User: What is the target, and how does the starting minibinder sit on it?

Target sequence: MTFNLALDFEGIGDESVVRSDTVLLRGRTAPDAIVSVNGVIIPVQADGTFELTLALDPGPNLIEIVASDLDGNSVSSSLAIISIPEDSP

Starting design: PSEMIEEMLEKVIEKLEKVAEEFEDPQLITINQEMKQLKDADPEEFEKIIRVFIKRIEKSMEKYDYDPELVEVRDELVEVQEEFEEEEEEEEEN

Modelled complex:
Amino acid sequence: MTFNLALDFEGIGDESVVRSDTVLLRGRTAPDAIVSVNGVIIPVQADGTFELTLALDPGPNLIEIVASDLDGNSVSSSLAIISIPEDSP
Amino acid sequence: PSEMIEEMLEKVIEKLEKVAEEFEDPQLITINQEMKQLKDADPEEFEKIIRVFIKRIEKSMEKYDYDPELVEVRDELVEVQEEFEEEEEEEEEN
């Protein structure tokens, strides 16, 4: 393995539990990479950072993130984010 | 992108969808989903993204021993790329 396209996440990972119906997805990849979240391409900053606020259903949510570069390499991560929105009926 | 490019892309997207389902390849499925976003891309992003897609399809062709349908997808993407470049040159001449 002589080359790995970076795909790192800040503050959240697989099987994370959140107390909200939204989550902020933040991460970093190579500066020239293309990132998609559940098949939707999102903006990537010049320093390789990206972010997206996602709406969550209660319970498990599957989020697929893919980064790809100009040489055709790709890396993917699947995150299961569990939403337990706080309710106070 | 022009209406012609969007029509060419729709044909490629449909073909790739069938191939991705046949092979059950997650990478091809992802490329297909991302390709649907290409029609909304800025011209600079369009060129970058289609170049990436072509390279990823070429790697899939090697994986599947140059399956004829994958080769056709790659060739059709190159036609989209060439049409986009041709339209860019016409705009510069005005």

Expert: The target is a bacterial Ig-like domain-containing protein from Chloroflexota. The binder's second helix lies against target Ser36, Val40 and Val66, while its third covers target Ile34 and the stretch from Ser68 to Asn73. Every structure and outcome here is computed, not measured. Each step tests swaps on the template, the best design so far.

User: Binder Gln37 touches target Val40, and Arg56 hydrogen-bonds to target Ser68 and touches Gly72. How do Gln37Glu and Arg56Asn alter recognition?

Expert: Predicted recognition worsens, and no reliable pose emerges. Asparagine may be too short to reach target Ser68, and glutamate adds charge against an acidic target.

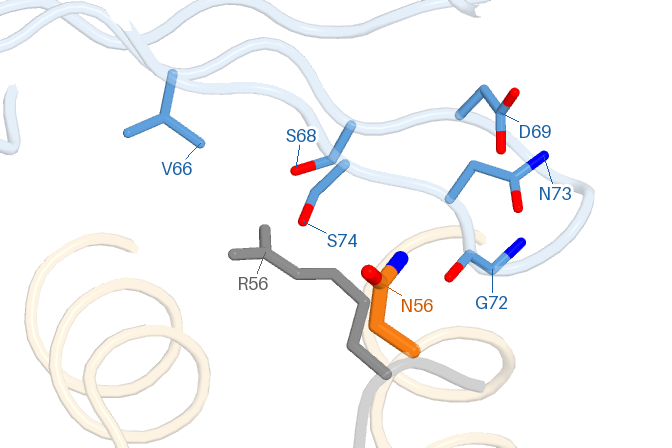
Arg56Asn near target Ser68 and Gly72, with the old side chain gray, the new orange and target residues blue. The close-ups each come from a single predicted structure, whose polar contacts are dashed; the text goes by what most predictions agree on, which may be fewer bonds.

User: Glu34 hydrogen-bonds to target Ser36, and Val52 rests on target Ile34, Asp69 and Leu70. Are Glu34Tyr, Val52Asp and Arg56Ile beneficial, detrimental or neutral?

Expert: Strongly detrimental in the prediction, with placement uncertain. Aspartate probably suits that greasy patch poorly, though both hydrogen-bonding residues change too.

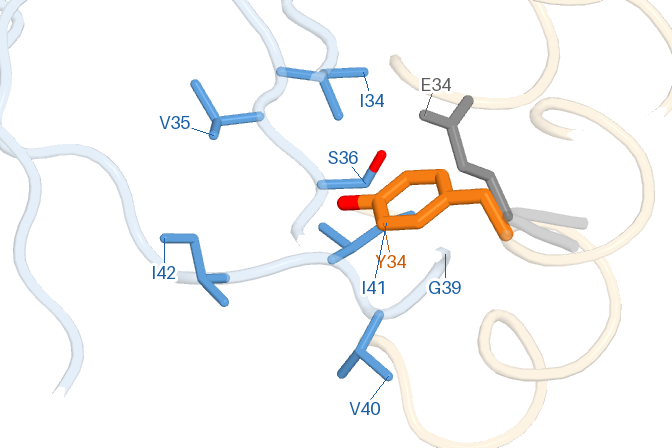
Glu34Tyr overlaid on the earlier pose, near target Ser36 and Ile41.

User: Arg51 grazes target Leu70, which Val52 also touches. Which binds more strongly, the template or Arg51Gln with Val52Ile?

Expert: The variant is predicted stronger and becomes the template. Gln51 settles against target Leu70, and Ile52 adds target Ser68 to valine's contacts. The extra carbon plausibly fills the patch better, though either swap could contribute.

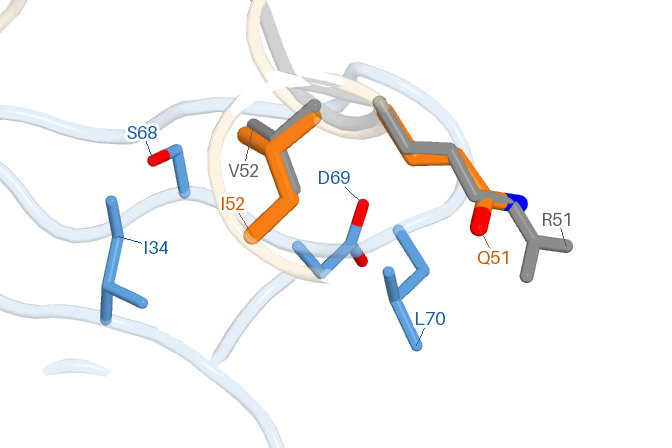
Val52Ile and Arg51Gln beside target Ile34, Ser68 and Leu70.

User: Gln27 brushes target Ser74, Gln33 touches target Gly39, and Arg56 bonds to target Ser68. Do Gln27Arg, Gln33Leu and Arg56Tyr weaken binding?

Expert: Yes, predicted binding is much weaker, without a dependable pose. A rigid ring may be unable to mimic arginine's flexible reach.

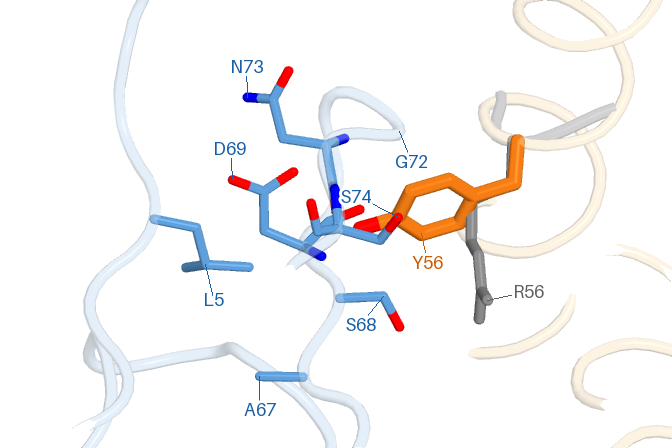
Arg56Tyr overlaid on the earlier pose, near target Ser68 and Gly72.

User: Gln33 meets target Gly39, and Ile52 covers target Ile34 and Leu70. Do Gln33Ser and Ile52Ala compromise recognition?

Expert: Yes, predicted recognition suffers. Ser33 gains a hydrogen bond to target Gly39's backbone, but Ala52 only skims its patch and Gln51 loses target Leu70. Lost nonpolar packing likely outweighs the new bond.

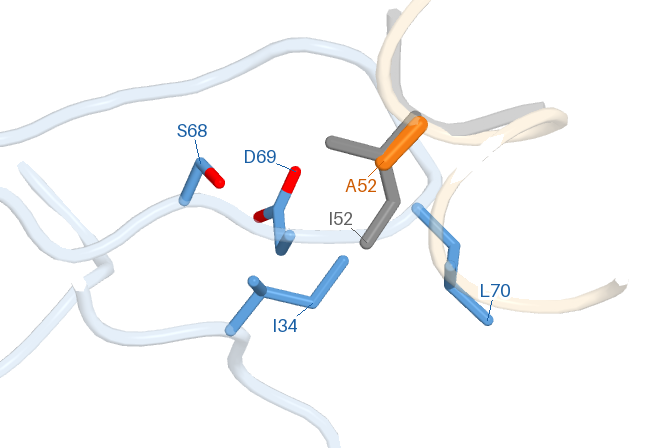
Ile52Ala beside target Ile34 and Leu70.

User: Lys55 lies against target Asp71, and Arg56 against target Ser68. Would Lys55Gly with Arg56Phe outcompete the template?

Expert: No, it is expected to lose badly, and its placement is unresolved. Glycine may loosen the helix, and phenylalanine cannot donate arginine's hydrogen bond.

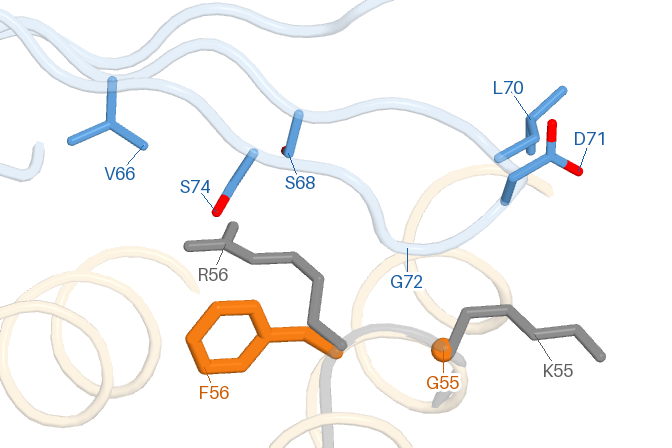
Arg56Phe and Lys55Gly overlaid on the earlier pose, near target Ser68 and Asp71.

User: Gln33 touches target Gly39, while the binder's loop residue Ala41 has no steady contact. What do Gln33Met and Ala41Met do to recognition?

Expert: Predicted recognition improves, so both carry forward. Met33 keeps target Gly39, while Met41 and Gln37 now pack against target Ile41. Covering that hydrophobic side chain may explain the gain.

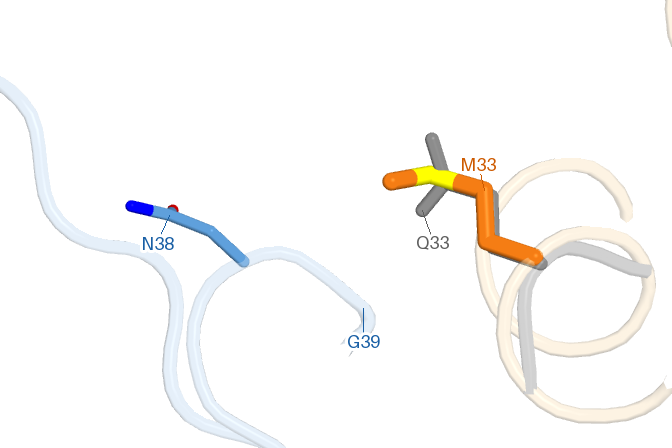
Gln33Met beside target Asn38 and Gly39.

User: Gln37 hydrogen-bonds to the target backbone at Gly39 and Ile41, and Ile52 covers target Ile34. How would you label Gln37Trp with Ile52Lys?

Expert: Highly detrimental, as modelled, with no convincing pose. Tryptophan probably cannot reproduce the amide's bonds, and lysine brings charge to a nonpolar patch.

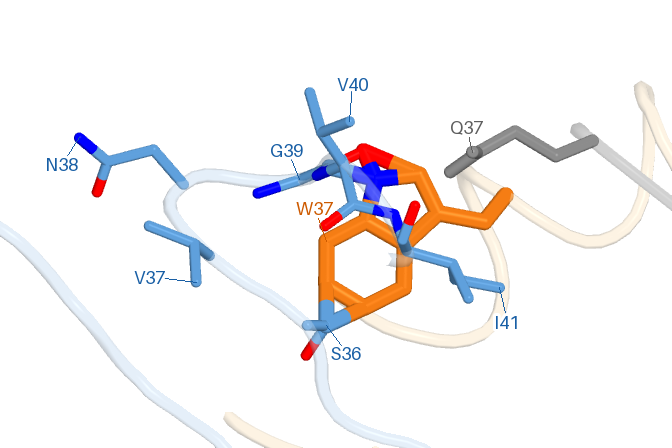
Gln37Trp near target Gly39, Val40 and Ile41.

User: Ile52 spans target Ile34 and Ser68 through Leu70, and Lys55 touches target Asp71. How does Ile52Val with Lys55Tyr rank?

Expert: The template is predicted to bind more strongly. Tyr55 touches target Leu70 and Asp71, but Val52 loses target Ser68 and Asp69, and the Met41 and Gln51 contacts and Lys48's hydrogen bond disappear. Less bulk at 52 and less charge at 55 may both matter.

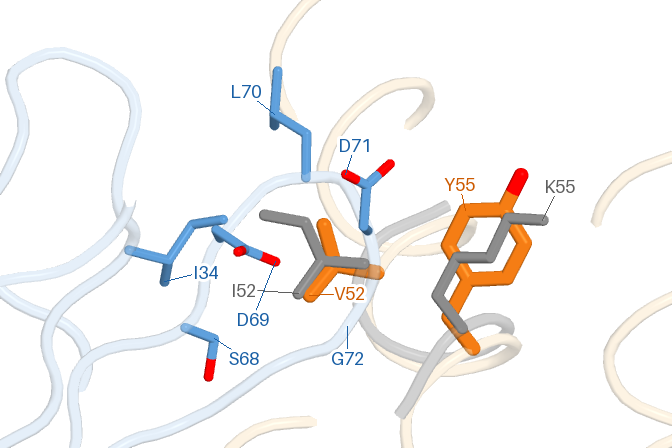
Ile52Val and Lys55Tyr near target Ile34, Leu70 and Asp71.

User: Glu34 bonds to target Ser36, Gln37 to the target backbone, and Lys55 meets target Asp71. Do Glu34Asp, Gln37Lys and Lys55Ile make a weaker binder?

Expert: Yes, far weaker by prediction, with no trustworthy pose. Aspartate may fall short of target Ser36, and lysine cannot accept a hydrogen bond as glutamine can.

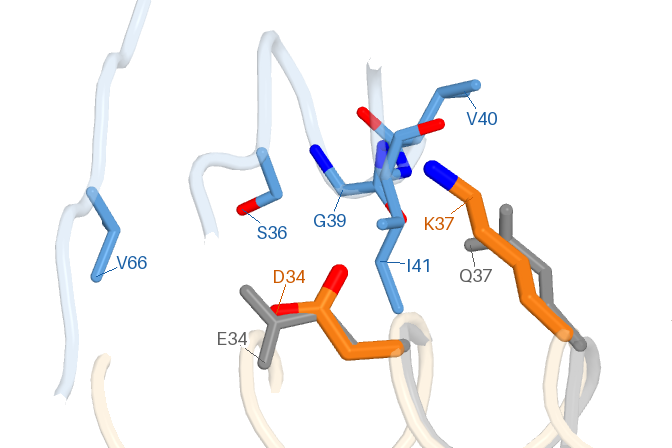
Glu34Asp and Gln37Lys overlaid on the earlier pose, near target Ser36 and Ile41.

User: Lys48 hydrogen-bonds to target Asp32's backbone, and Gln51 touches target Leu70. Is recognition compromised by Lys48Leu and Gln51Lys?

Expert: Yes, it declines in the model. Both new residues touch target Leu70, which apparently does not repay the lost hydrogen bond.

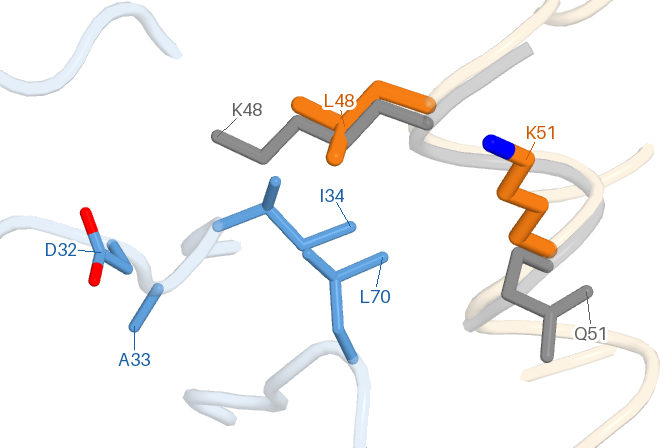
Lys48Leu and Gln51Lys near target Asp32 and Leu70.

User: Glu34, Lys55 and Arg56 engage target Ser36, Asp71 and Ser68, respectively. Would Glu34Pro, Lys55Arg and Arg56Lys beat the template?

Expert: No, they are predicted to lose heavily. Arg55 keeps target Asp71 and Lys56 still bonds to target Ser68, but Pro34 loses target Ser36, while Met33's contact and Gln37's bond with target Gly39 vanish. Proline may distort the second helix.

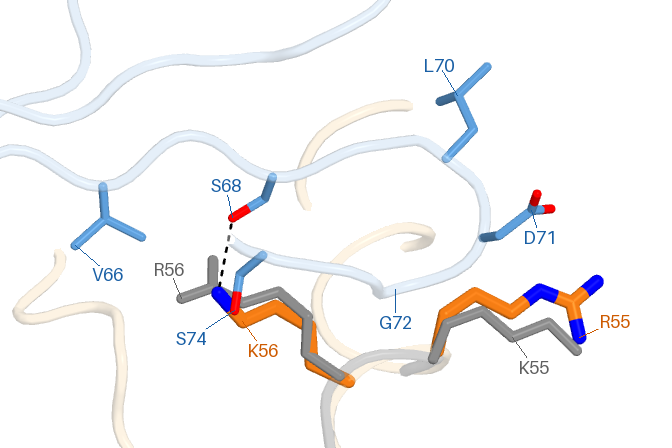
Arg56Lys and Lys55Arg near target Ser68 and Asp71.

User: Met33 touches target Gly39, Gln37 bonds to its backbone, and Arg56 bonds to target Ser68. How do Met33Asn, Gln37Leu and Arg56Val affect recognition?

Expert: Predicted recognition worsens sharply, leaving the pose uncertain. Leucine and valine side chains cannot hydrogen-bond, so both helices probably lose an anchor.

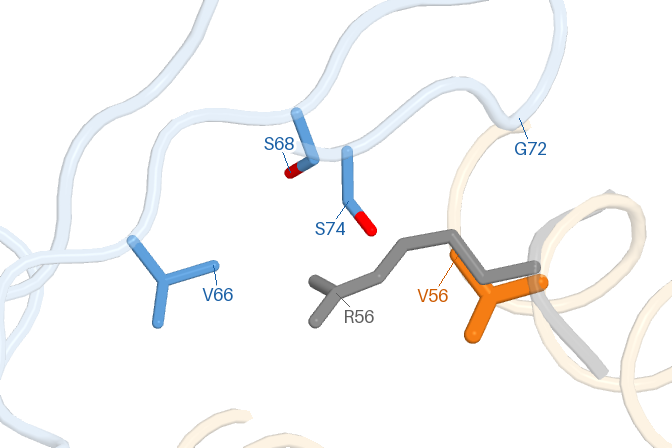
Arg56Val overlaid on the earlier pose, near target Ser68 and Gly72.

User: Gln37 grips the target backbone, Ile49 touches target Ile34, and Lys59 touches target Gly72 and bonds to Asn73. Which label fits Gln37Val, Ile49Val and Lys59Val?

Expert: Very detrimental, computationally. Val49 retains target Ile34, but Val37 and Val59 lose the hydrogen bonds, and Thr30, Lys55 and Arg56 shed contacts too. Valine seems too short and nonpolar at 37 and 59.

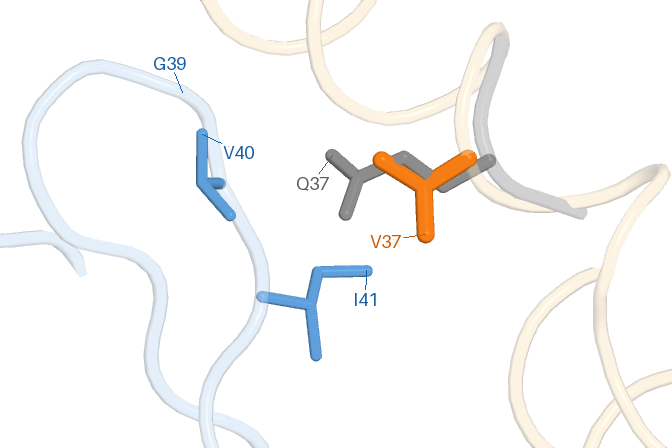
Gln37Val beside target Gly39, Val40 and Ile41.

User: Met33 rests on target Gly39, and Lys59 reaches target Gly72 and Asn73. Which ranks higher, the template or Met33Ser with Lys59Thr?

Expert: The template, by a wide predicted margin. Ser33 and Thr59 scarcely reach those glycines, and the bond to target Asn73 goes, suggesting length matters at one or both positions.

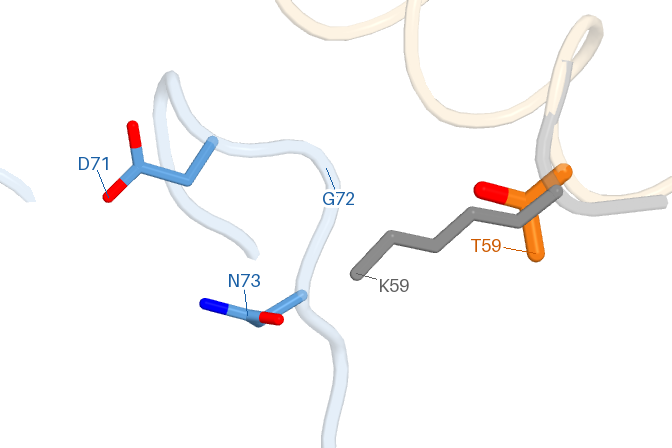
Lys59Thr near target Gly72 and Asn73.

User: Lys48 bonds to target Asp32, and Arg56 to target Ser68. Is binding weaker with Lys48Glu and Arg56Ser?

Expert: Yes, it is expected to be much weaker, and no pose is well supported. Glutamate may be repelled by target Asp32, while serine lacks reach.

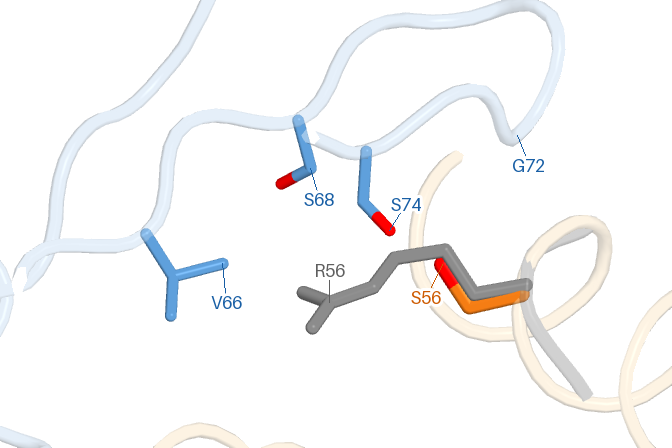
Arg56Ser overlaid on the earlier pose, near target Ser68 and Gly72.

User: Lys55 meets target Asp71, and Arg56 meets target Ser68 and Gly72. Do Lys55Val and Arg56Leu harm recognition?

Expert: Yes, severely in the prediction. The binder adopts a different pose, with Val55 on target Ala80 and Leu56 on target Ser16, Ala80 and Ile82. Losing both positive charges may release it from the original site.

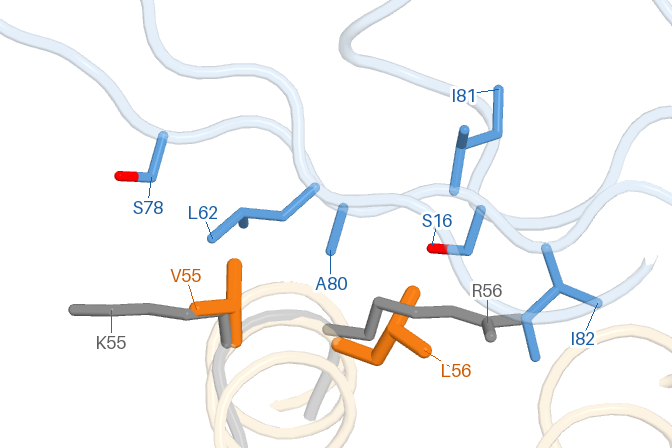
Arg56Leu and Lys55Val near target Ser16, Ala80 and Ile82, with the old binder overlaid on the new pose.

User: Glu34 bonds to target Ser36, while Gln51 and Ile52 share target Leu70. Could Glu34Asp, Gln51Lys and Ile52Lys outcompete the template?

Expert: No, the variant is predicted to trail far behind, with no settled pose. Charge on the hydrophobic patch is again a suspect, as is the shortened acid.

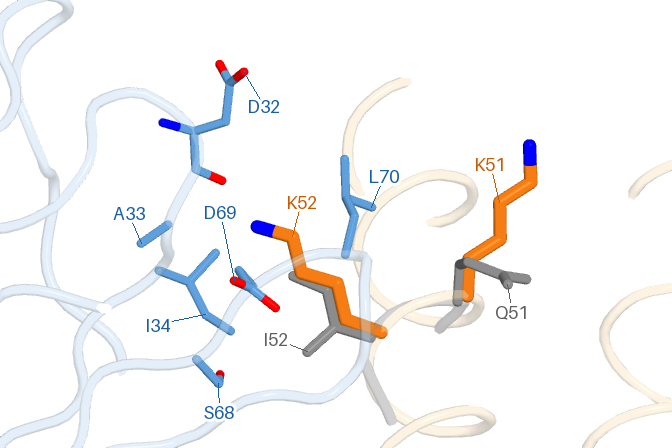
Ile52Lys and Gln51Lys overlaid on the earlier pose, near target Ile34 and Leu70.

User: Pro1 and Pro26 make no steady contact, and Lys55 touches target Asp71. How do Pro1Ser, Pro26His and Lys55Arg change recognition?

Expert: Predicted recognition improves, making this the template. His26 packs against target Glu64 and hydrogen-bonds to it, Arg55 keeps target Asp71, and Ser1 stays clear. The new bond is a plausible cause, though not tested alone.

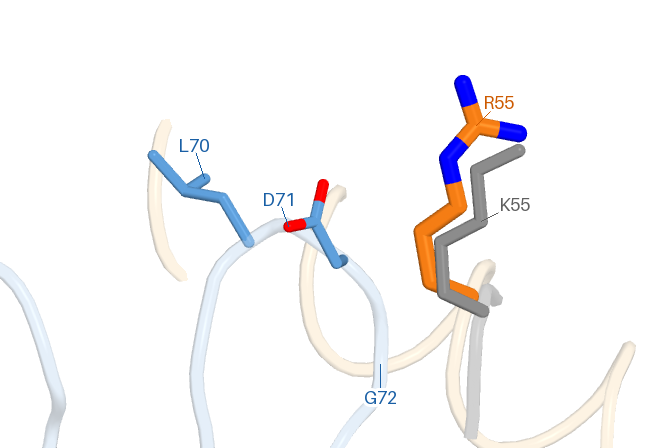
Lys55Arg beside target Leu70, Asp71 and Gly72.

User: Which design is best overall?

Expert: That one, which carries Pro1Ser, Pro26His, Gln33Met, Ala41Met, Arg51Gln, Val52Ile and Lys55Arg. It is predicted to bind far better than the start, with a confidently modelled interface.

Final design: SSEMIEEMLEKVIEKLEKVAEEFEDHQLITINMEMKQLKDMDPEEFEKIIQIFIRRIEKSMEKYDYDPELVEVRDELVEVQEEFEEEEEEEEEN

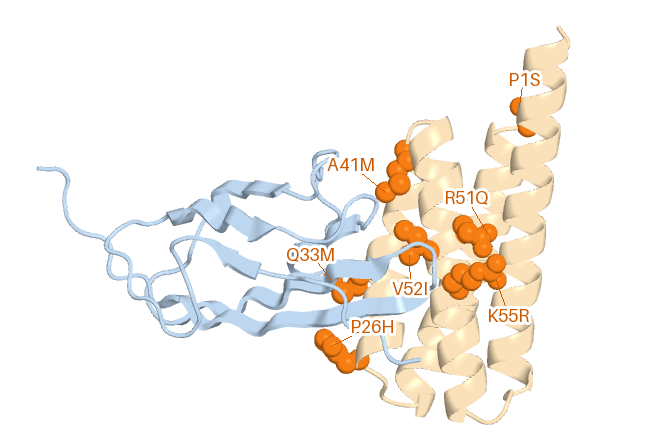
The final complex, with the target pale blue, the binder pale orange and changed side chains as orange spheres.

User: What does this target want from a binder?

Expert: The predictions favor hydrophobic packing surrounded by long polar side chains. On the binder, Ile52 and Ile49 cover target Ile34, Ile52 and Gln51 meet target Leu70, Met41 covers target Ile41, and Met33 rests on target Gly39. Hydrogen bonds run from binder His26, Glu34, Gln37 and Arg56 to target Glu64, Ser36, the Gly39 and Ile41 backbone, and Ser68, respectively. Long, positive residues at binder 48, 55 and 59 suit the target's acidic loops.

The predictions disfavor small or charged residues at 52, proline at 34, shortening 59, and replacing Glu34, Gln37 or Arg56. Every variant lacking Arg56 fares worse, but swaps always come in groups, so each position's share remains an inference.